# Nanobody design against a GGDEF domain-containing protein

The target is a GGDEF domain-containing protein from Caldifermentibacillus hisashii.

Target sequence: MMLDIDYFKSINDQYGHQSGNEILIQMSDLLREIVGNRGTLTRYGGEEFIIILPDVKKEEAIQMGESIRQTIENFSFYMHDNLADERKTISTKITVSIGVASAPADTDNAISLIRYADRALYLGAKRVGRNKVAEKSFLAI

Starting nanobody, numbered sequentially along the chain: QVQLVESGGALVQPGGSLRLSCAASGFTLSDYLTRWYRQAPGKEREWVAGMTPSGRLKSYEDSVKGRFTISRDDARNTVYLQMNSLKPEDTAVYYCNVFEFRNYWGQGTQVTVSS

Co-folded model of the target and the binder:
């Protein structure tokens, strides 16, 4: 699975990069708890995460993605307004977009697996409204 | 075999309190994401509260925040929902949920809040 935090740039622009880092720490904690020993969580970029689920069918991975998306949507994230004169704690809601690809259903290659998940994320979730789990159906290569 | 059994639902007056229980068998609750959902008549099932496997991170739907508390007793393998300051809009069937690559549901327990 490839996961991206929706509108993360807006959080940084409104509250500062320190506030964005506070969100990333909490997101990492939450994702690590949900994934547990079922798979591997890796931060892929500034606001992107990779979750690898060995020996999991595509349908199960999609339901795991939906469970993650719902949990994050309903989680209250806390940050400080680091651009204000008075440093105060703010509670905020965050959503994520998730792209799912599976081997062997979508590909038999580990590098292509990441690429397919990223394209499912971009084409199937981020471009069609965000806050969604998407699968390979939108690949254009 | 995984089984979830909810209990503790009752009829209460507005402002009252209840504690719901969800006893689990066939797996250890502290290994999984645990959640409470509710379904009012004619409405979709909605998320109410959730707790991570460690019990360290908890989340609540906005309308119940500060009134409801999710907790767990690992020795009894049971998750709880403490409901305080109950309102008529809290009237619903309450469901326990555990996720292990698919959703596992209990049968539900009825909570009715009326004057």
């Amino acid at each position: 699975m490839m996961l991206d935090i929706d509108y993360f740039k807006s959080i940084n622009d409104q509250y500062g990069h320190q506030s964005g880092n506070e969100i990333l720490i909490q997101m990492s904690d939450l994702l690590r708890e949900i994934v547990g020993n079922r798979g591997t969580l890796t931060r892929y970029g500034g606001e992107e995460f990779i979750i690898i689920l060995p020996d999991v069918k595509k349908e199960e991975a999609i339901q795991m993605g939906e469970s993650i998306r719902q949990t994050i949507e309903n989680f209250s994230f806390y940050m400080h307004d680091n651009l204000a004169d008075e440093r105060k704690t703010i509670s905020t809601k965050i959503t994520v977009s998730i792209g799912v690809a599976s081997a062997p259903a979508d590909t038999d290659n580990a590098i292509s697996l990441i690429r397919y998940a990223d394209r499912a994320l971009y084409l199937g979730a981020k471009r069609v409204g965000r806050n969604k789990v998407a699968e390979k159906s939108f690949l254009a290569i | 075999q995984v089984q979830l059994v909810e209990s503790g639902g009752a009829l209460v007056q507005p402002g009252g309190s209840l504690r719901l229980s969800c006893a689990a068998s066939g797996f250890t609750l502290s290994d999984y994401l645990t959640r409470w959902y509710r379904q009012a008549p004619g409405k979709e099932r909605e998320w109410v509260a959730g707790m991570t496997p460690s019990g360290r991170l908890k989340s609540y739907e906005d309308s119940v925040k500060g009134r409801f508390t999710i907790s767990r007793d690992d020795a009894r393998n049971t998750v709880y929902l403490q409901m305080n300051s109950l309102k008529p809009e809290d009237t619903a069937v309450y469901y326990c949920n555990v996720f292990e690559f698919r959703n596992y549901w209990g049968q539900g327990t009825q909570v009715t809040v009326s004057s």

All structures and changes in binding described here are computed by a model, and none is measured.

## Binder position 101 and the surrounding loops

Step 1, p.Ser54Arg + p.Phe101Val, ranks worse than the starting design, which remains the current lead. CDR2 gains a long cation and CDR3 loses an aromatic ring. Neither design is reliably placed on the target, so contacts cannot explain the difference.

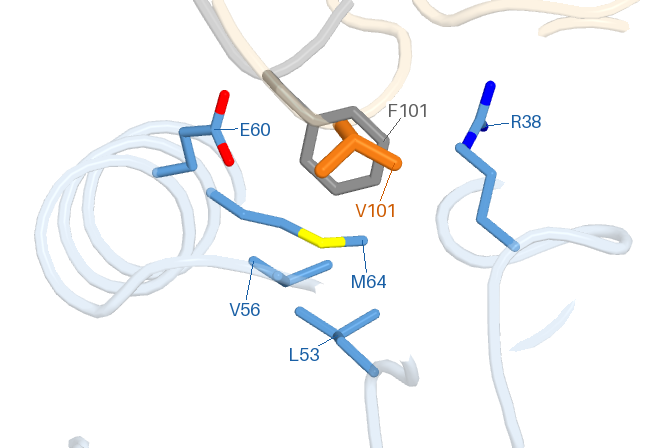
Binder p.Phe101Val with target Arg38, Val56, Glu60 and Met64; close-ups show old side chains in gray, new ones in orange and target residues in blue. These views use one predicted model apiece and draw its polar contacts as dashes; only those that persist from model to model count as bonds in the text.

Step 2, p.Tyr32Asn + p.Thr52Ser, also scores below the lead. A CDR1 ring becomes a small amide and CDR2 loses a methyl group, with the binding mode still uncertain.

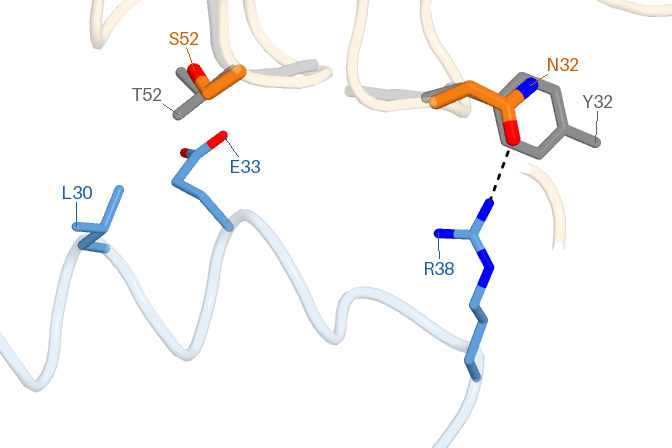
Binder p.Tyr32Asn + p.Thr52Ser with target Leu30, Glu33 and Arg38.

In step 3, p.Leu57Val + p.Phe101Ile weakens the modelled interaction. These CDR2 and CDR3 positions stay hydrophobic but shrink, and no dependable contacts emerge.

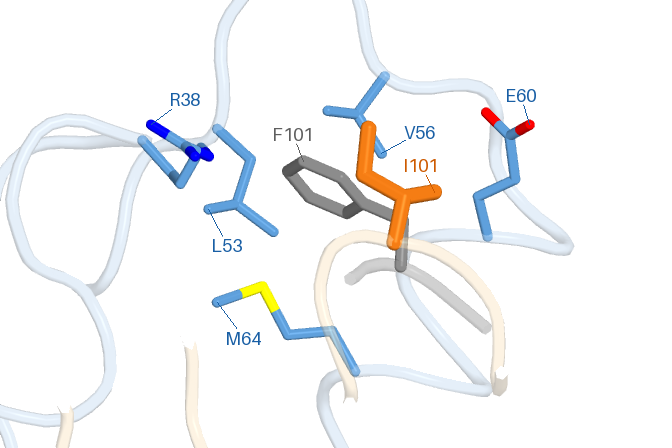
Binder p.Phe101Ile with target Arg38, Val56, Glu60 and Met64.

Step 4, p.Leu33Gly + p.Asn103Thr, is expected to give a weaker binder. Glycine removes a CDR1 side chain and threonine adds branching in CDR3, but the placement is too doubtful to blame either.

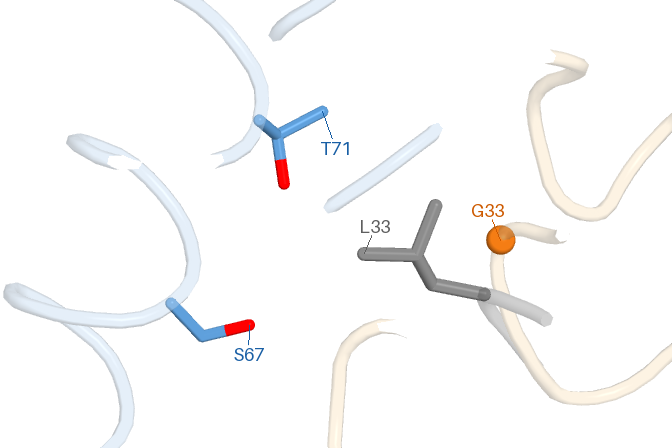
Binder p.Leu33Gly with target Ser67 and Thr71.

With p.Pro53Arg + p.Phe101Gln, step 5 ranks worse. Flexible polar residues replace a rigid CDR2 proline and the CDR3 ring, without settling the nanobody on a site.

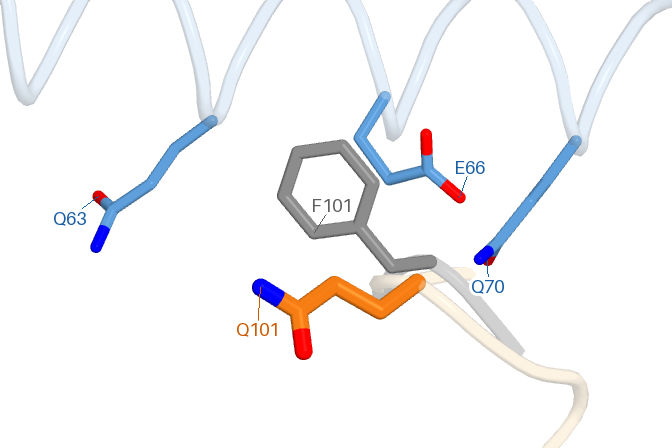
Binder p.Phe101Gln with target Gln63, Glu66 and Gln70, the old binder superposed on the new pose.

Step 6, p.Tyr32Phe + p.Phe101Leu, scores below the lead. These milder edits remove a hydroxyl and exchange a ring for an aliphatic chain, and the complex remains unresolved.

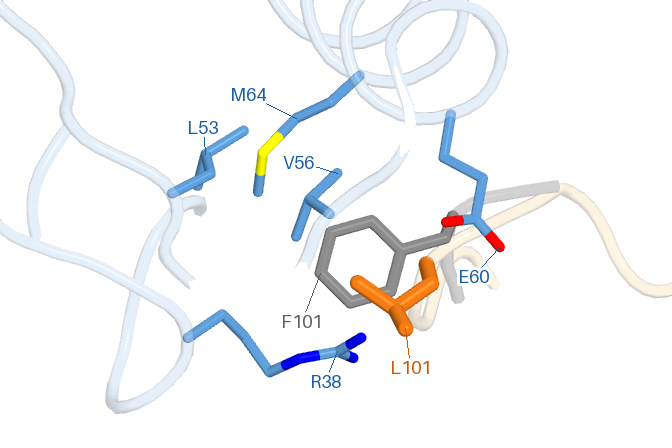
Binder p.Tyr32Phe is not drawn; p.Phe101Leu appears with target Arg38, Val56, Glu60 and Met64.

## Polar and hydrophobic sites across the CDRs

The modelled interaction gets weaker in step 7, p.Tyr32Asp + p.Leu33Asn. Adjacent CDR1 residues become smaller and more polar, with no trustworthy contacts to interpret.

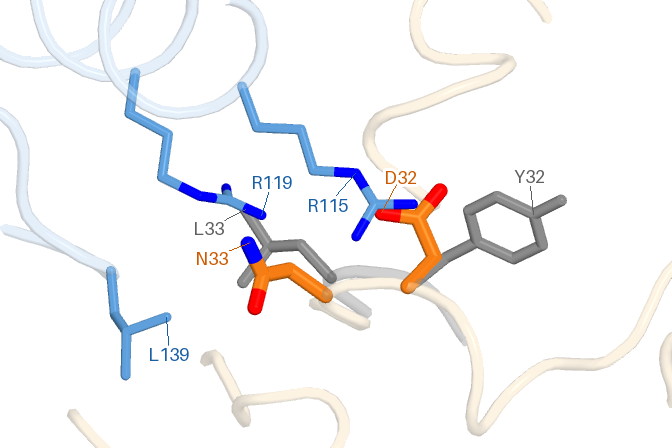
Binder p.Tyr32Asp + p.Leu33Asn with target Arg115, Arg119 and Leu139, the old binder superposed on the new pose.

Step 8, p.Ser54Asp + p.Arg56Lys, ranks worse. CDR2 acquires an acid and swaps one cation for another, but their partners on the target cannot be assigned.

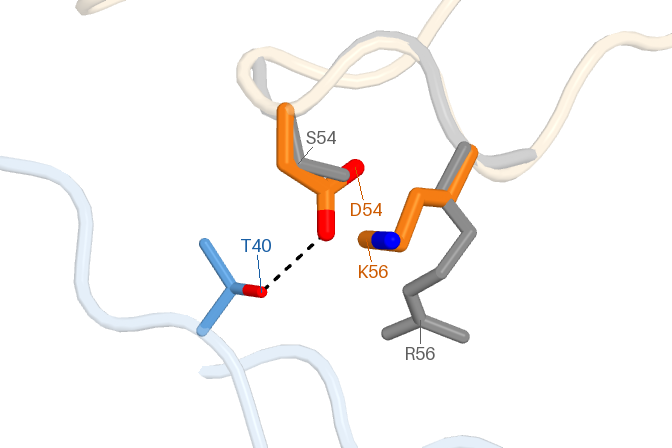
Binder p.Ser54Asp + p.Arg56Lys with target Thr40, the old binder superposed on the new pose.

Step 9, p.Phe99Asn + p.Arg102Leu, yields a weaker predicted binder. CDR3 gives up a ring and a positive charge, and its position stays ambiguous.

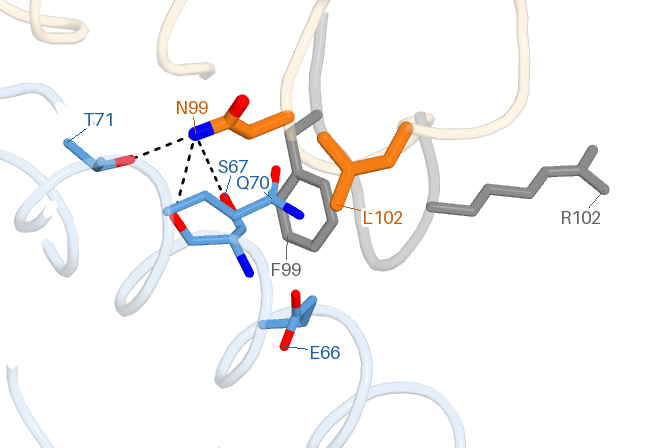
Binder p.Phe99Asn + p.Arg102Leu with target Glu66, Ser67, Gln70 and Thr71, the old binder superposed on the new pose.

In step 10, p.Arg35Ser + p.Phe101Ser scores below the lead, which is still the starting design. Serine replaces large side chains in CDR1 and CDR3, again without a credible docking arrangement.

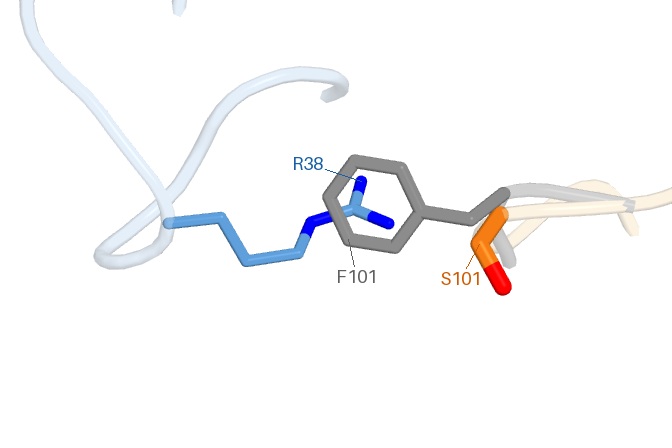
Binder p.Phe101Ser with target Arg38, the old binder superposed on the new pose.

Step 11, p.Leu57Trp + p.Asn103Asp, ranks better and becomes the current lead. The model now places the nanobody with confidence. Trp57 in CDR2 rests against target Gln26, Leu30, Phe75 and Phe77 and hydrogen-bonds to target Asp29. Its indole suits this mixed surface, offering a broad face to hydrophobic residues and an NH to an acid. Asp103 in CDR3 makes no persistent contact, so tryptophan is the likelier contributor, although the edits are not tested separately.

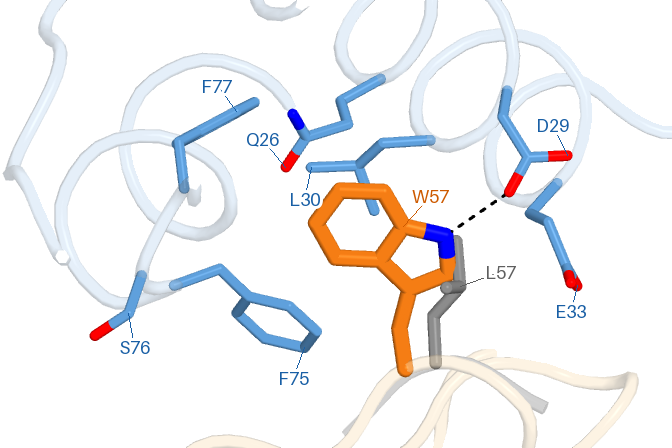
Binder p.Leu57Trp with target Gln26, Asp29, Leu30, Phe75 and Phe77.

## The target's helices and adjoining loops

Step 12, p.Ser59Arg + p.Phe99Leu, ranks far worse than the new lead. In the lead, CDR2 Ser59 hydrogen-bonds to the backbone of target Asn74 and touches Phe75, while CDR3 Phe99 lies against target helix residues Gln63, Met64 and Ser67. The variant has no reliable placement, and disturbing both regions together may be the cause.

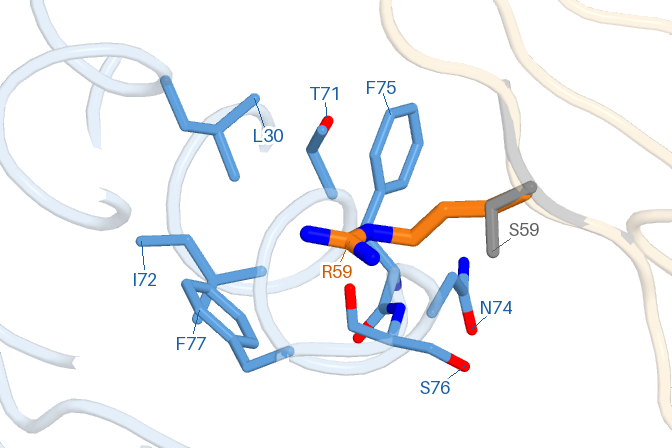
Binder p.Ser59Arg with target Asn74, Phe75, Ser76 and Phe77, in a superposition on the earlier pose.

The modelled interaction weakens in step 13, p.Phe99Leu + p.Phe101Leu. Leu99 keeps target Ser67 but loses Gln63 and Met64. Phe101 reaches target Arg38, Val56, Glu60 and Met64 in the lead, whereas Leu101 finds no steady partner. Binder Tyr37 also loses its hydrogen bond to target Gln70. Removing both rings probably leaves too little surface against this helix.

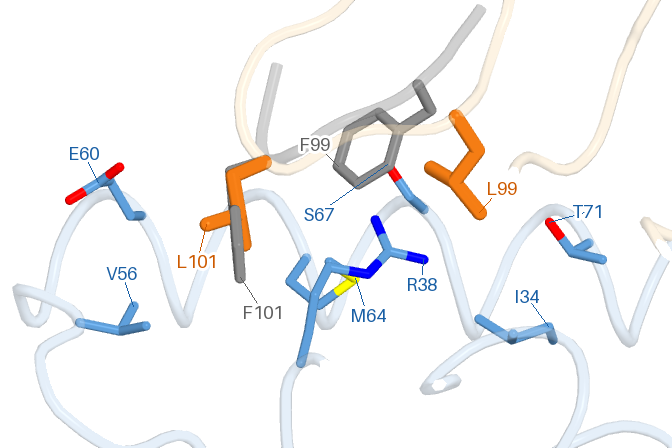
Binder p.Phe99Leu + p.Phe101Leu with target Arg38, Val56, Glu60, Met64 and Ser67.

Step 14, p.Thr52His + p.Phe99Ala, scores far below the lead, and the binding mode becomes uncertain. The lead's compact Thr52 in CDR2 fits against target Glu33 and Phe75, where an imidazole may be too bulky. Alanine, meanwhile, is unlikely to cover the helix as Phe99 does. Either edit could account for the drop.

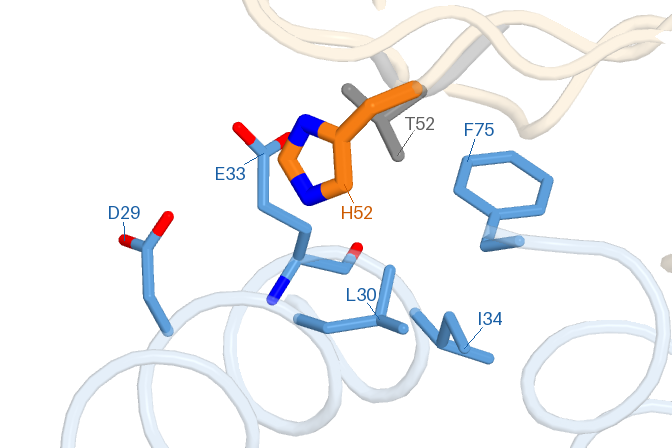
Binder p.Thr52His with target Leu30, Glu33 and Phe75, in a superposition on the earlier pose.

Step 15, p.Leu33Gly + p.Lys58Arg, is expected to give a much weaker binder. Leu33 in CDR1 contacts target Thr71, while Lys58 in CDR2 only grazes Phe75. The variant cannot be placed dependably. Loss of the leucine is the more plausible cause, since glycine removes packing and loosens the backbone, but neither edit is isolated.

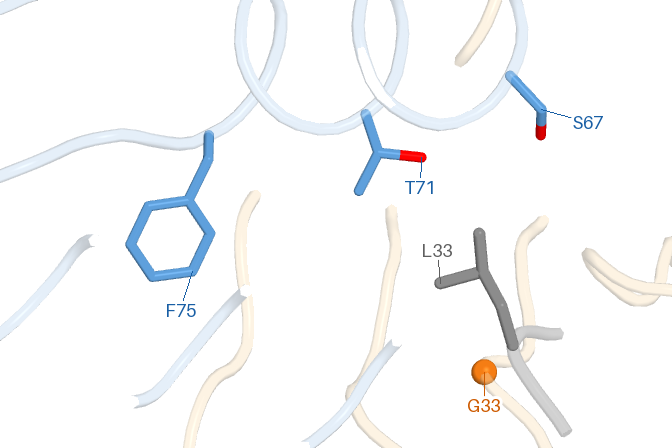
Binder p.Leu33Gly with target Ser67, Thr71 and Phe75.

## Target Arg38 and the surface around Phe75

In step 16, p.Glu100Ile + p.Phe101Leu scores above the lead and replaces it. Within CDR3, Glu100 only brushes target Arg38, whereas Ile100 hydrogen-bonds to it through the binder backbone. Leu101 retains just Glu60 from the target patch that phenylalanine covers. Elsewhere, binder Leu33 gains contact with target Phe75 and binder Thr52 gains a hydrogen bond to target Glu33, while the bond from binder Tyr37 to target Gln70 disappears.

The pair may let the nanobody seat itself differently, with β-branched isoleucine favoring an extended backbone. Because p.Phe101Leu also appears in the lower-ranked steps 6 and 13, its value probably depends on the accompanying residues.

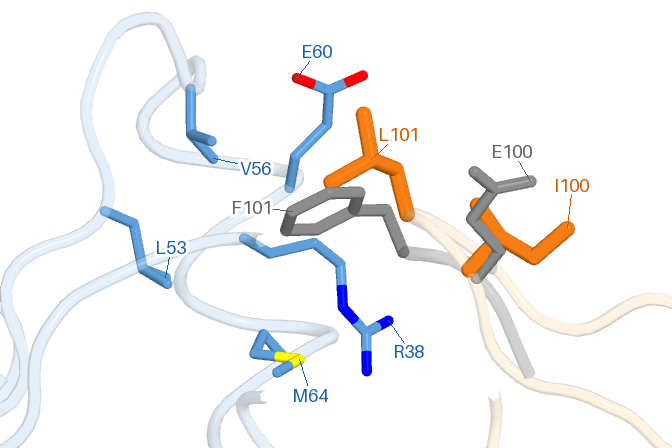
Binder p.Glu100Ile + p.Phe101Leu with target Arg38, Val56, Glu60 and Met64.

Step 17, p.Gly50Ile + p.Thr52His, ranks far worse and leaves the complex poorly defined. In the lead's CDR2, Gly50 lies at the edge of target Phe75, and Thr52 touches that ring while hydrogen-bonding to target Glu33. Enlarging both probably crowds a close fit. Histidine 52 has now accompanied two large drops, though never as the sole edit.

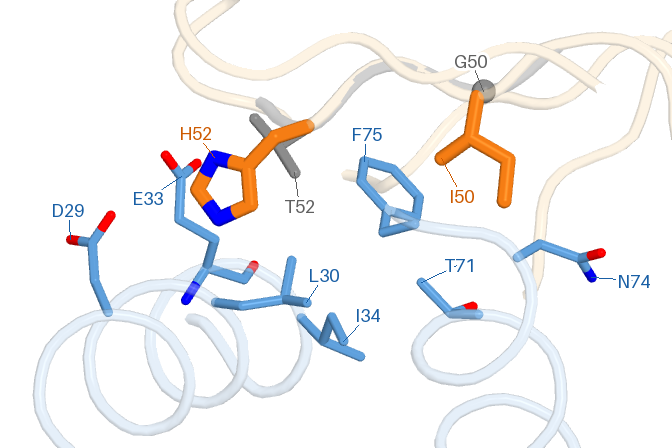
Binder p.Gly50Ile + p.Thr52His with target Glu33, Thr71 and Phe75, in a superposition on the earlier pose.

With p.Arg56Lys + p.Ser59Arg, step 18 strengthens the modelled interaction and becomes the lead. In CDR2, Lys56 keeps the salt bridge to target Asp29 but gives up arginine's bridge to Glu33. Arg59 exchanges serine's hydrogen bond to the target Asn74 backbone for one to the Ser76 backbone, and stretches along Phe75, Ser76 and Tyr78. Binder Thr52 loses contact with Phe75, and binder Lys65 no longer sits near the like-charged target Lys93.

Arginine's reach over an aromatic surface plausibly helps, as may the reduced repulsion. Both edits appear in earlier, lower-ranked pairs (steps 8 and 12), so the gain belongs to this combination on this background.

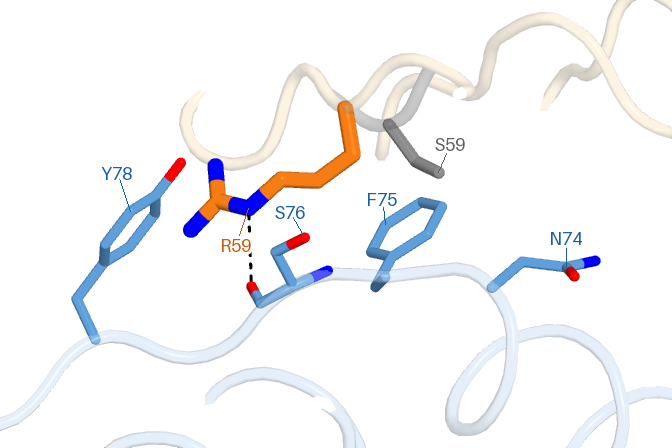
Binder p.Ser59Arg with target Asn74, Phe75, Ser76 and Tyr78.

## The assembled interface

The best design carries p.Arg56Lys + p.Leu57Trp + p.Ser59Arg + p.Glu100Ile + p.Phe101Leu + p.Asn103Asp. It ranks far better than the start, and its interface is predicted with confidence.

Final sequence: QVQLVESGGALVQPGGSLRLSCAASGFTLSDYLTRWYRQAPGKEREWVAGMTPSGKWKRYEDSVKGRFTISRDDARNTVYLQMNSLKPEDTAVYYCNVFILRDYWGQGTQVTVSS

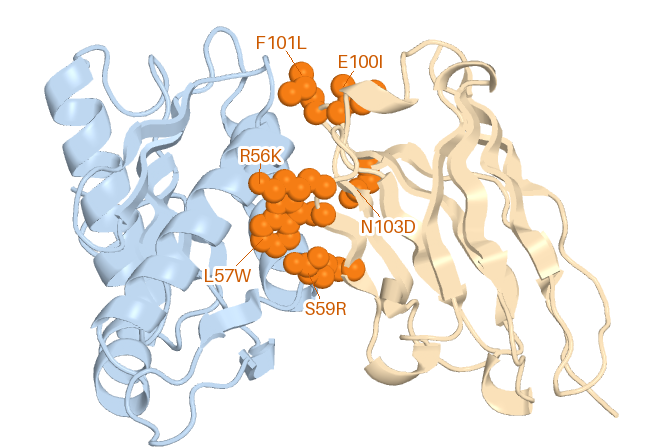
The whole final complex, with the target pale blue, the binder pale orange and side chains that differ from the start as orange spheres.

## What the target wants from a binder

The predictions favor broad coverage of the surface around target Phe75. A large aromatic residue at binder position 57 spans Leu30, Phe75 and Phe77 while bonding to Asp29. Binder Leu33 and framework Trp47 add hydrophobic contact with Phe75, and Arg59, paired with Lys56, extends the interface to Tyr78.

The acidic target helix suits a cation at binder position 56 for Asp29, and small hydroxyl residues at 52 and 54 for Glu33, which also meets binder Pro53. On the other helix, the favored design keeps aromatic Phe99 against target Gln63, Met64 and Ser67, with binder Arg35 hydrogen-bonding to Ser67 and Thr71. Target Arg38 is held by binder Tyr32 and the backbone at 99 and 100. Leucine suffices at binder position 101 alongside Phe99 and Ile100.

The predictions argue against extra bulk at binder positions 50 and 52, removal of the Leu33 side chain, and smaller residues at 99. Each of these cautions is inferred from paired edits.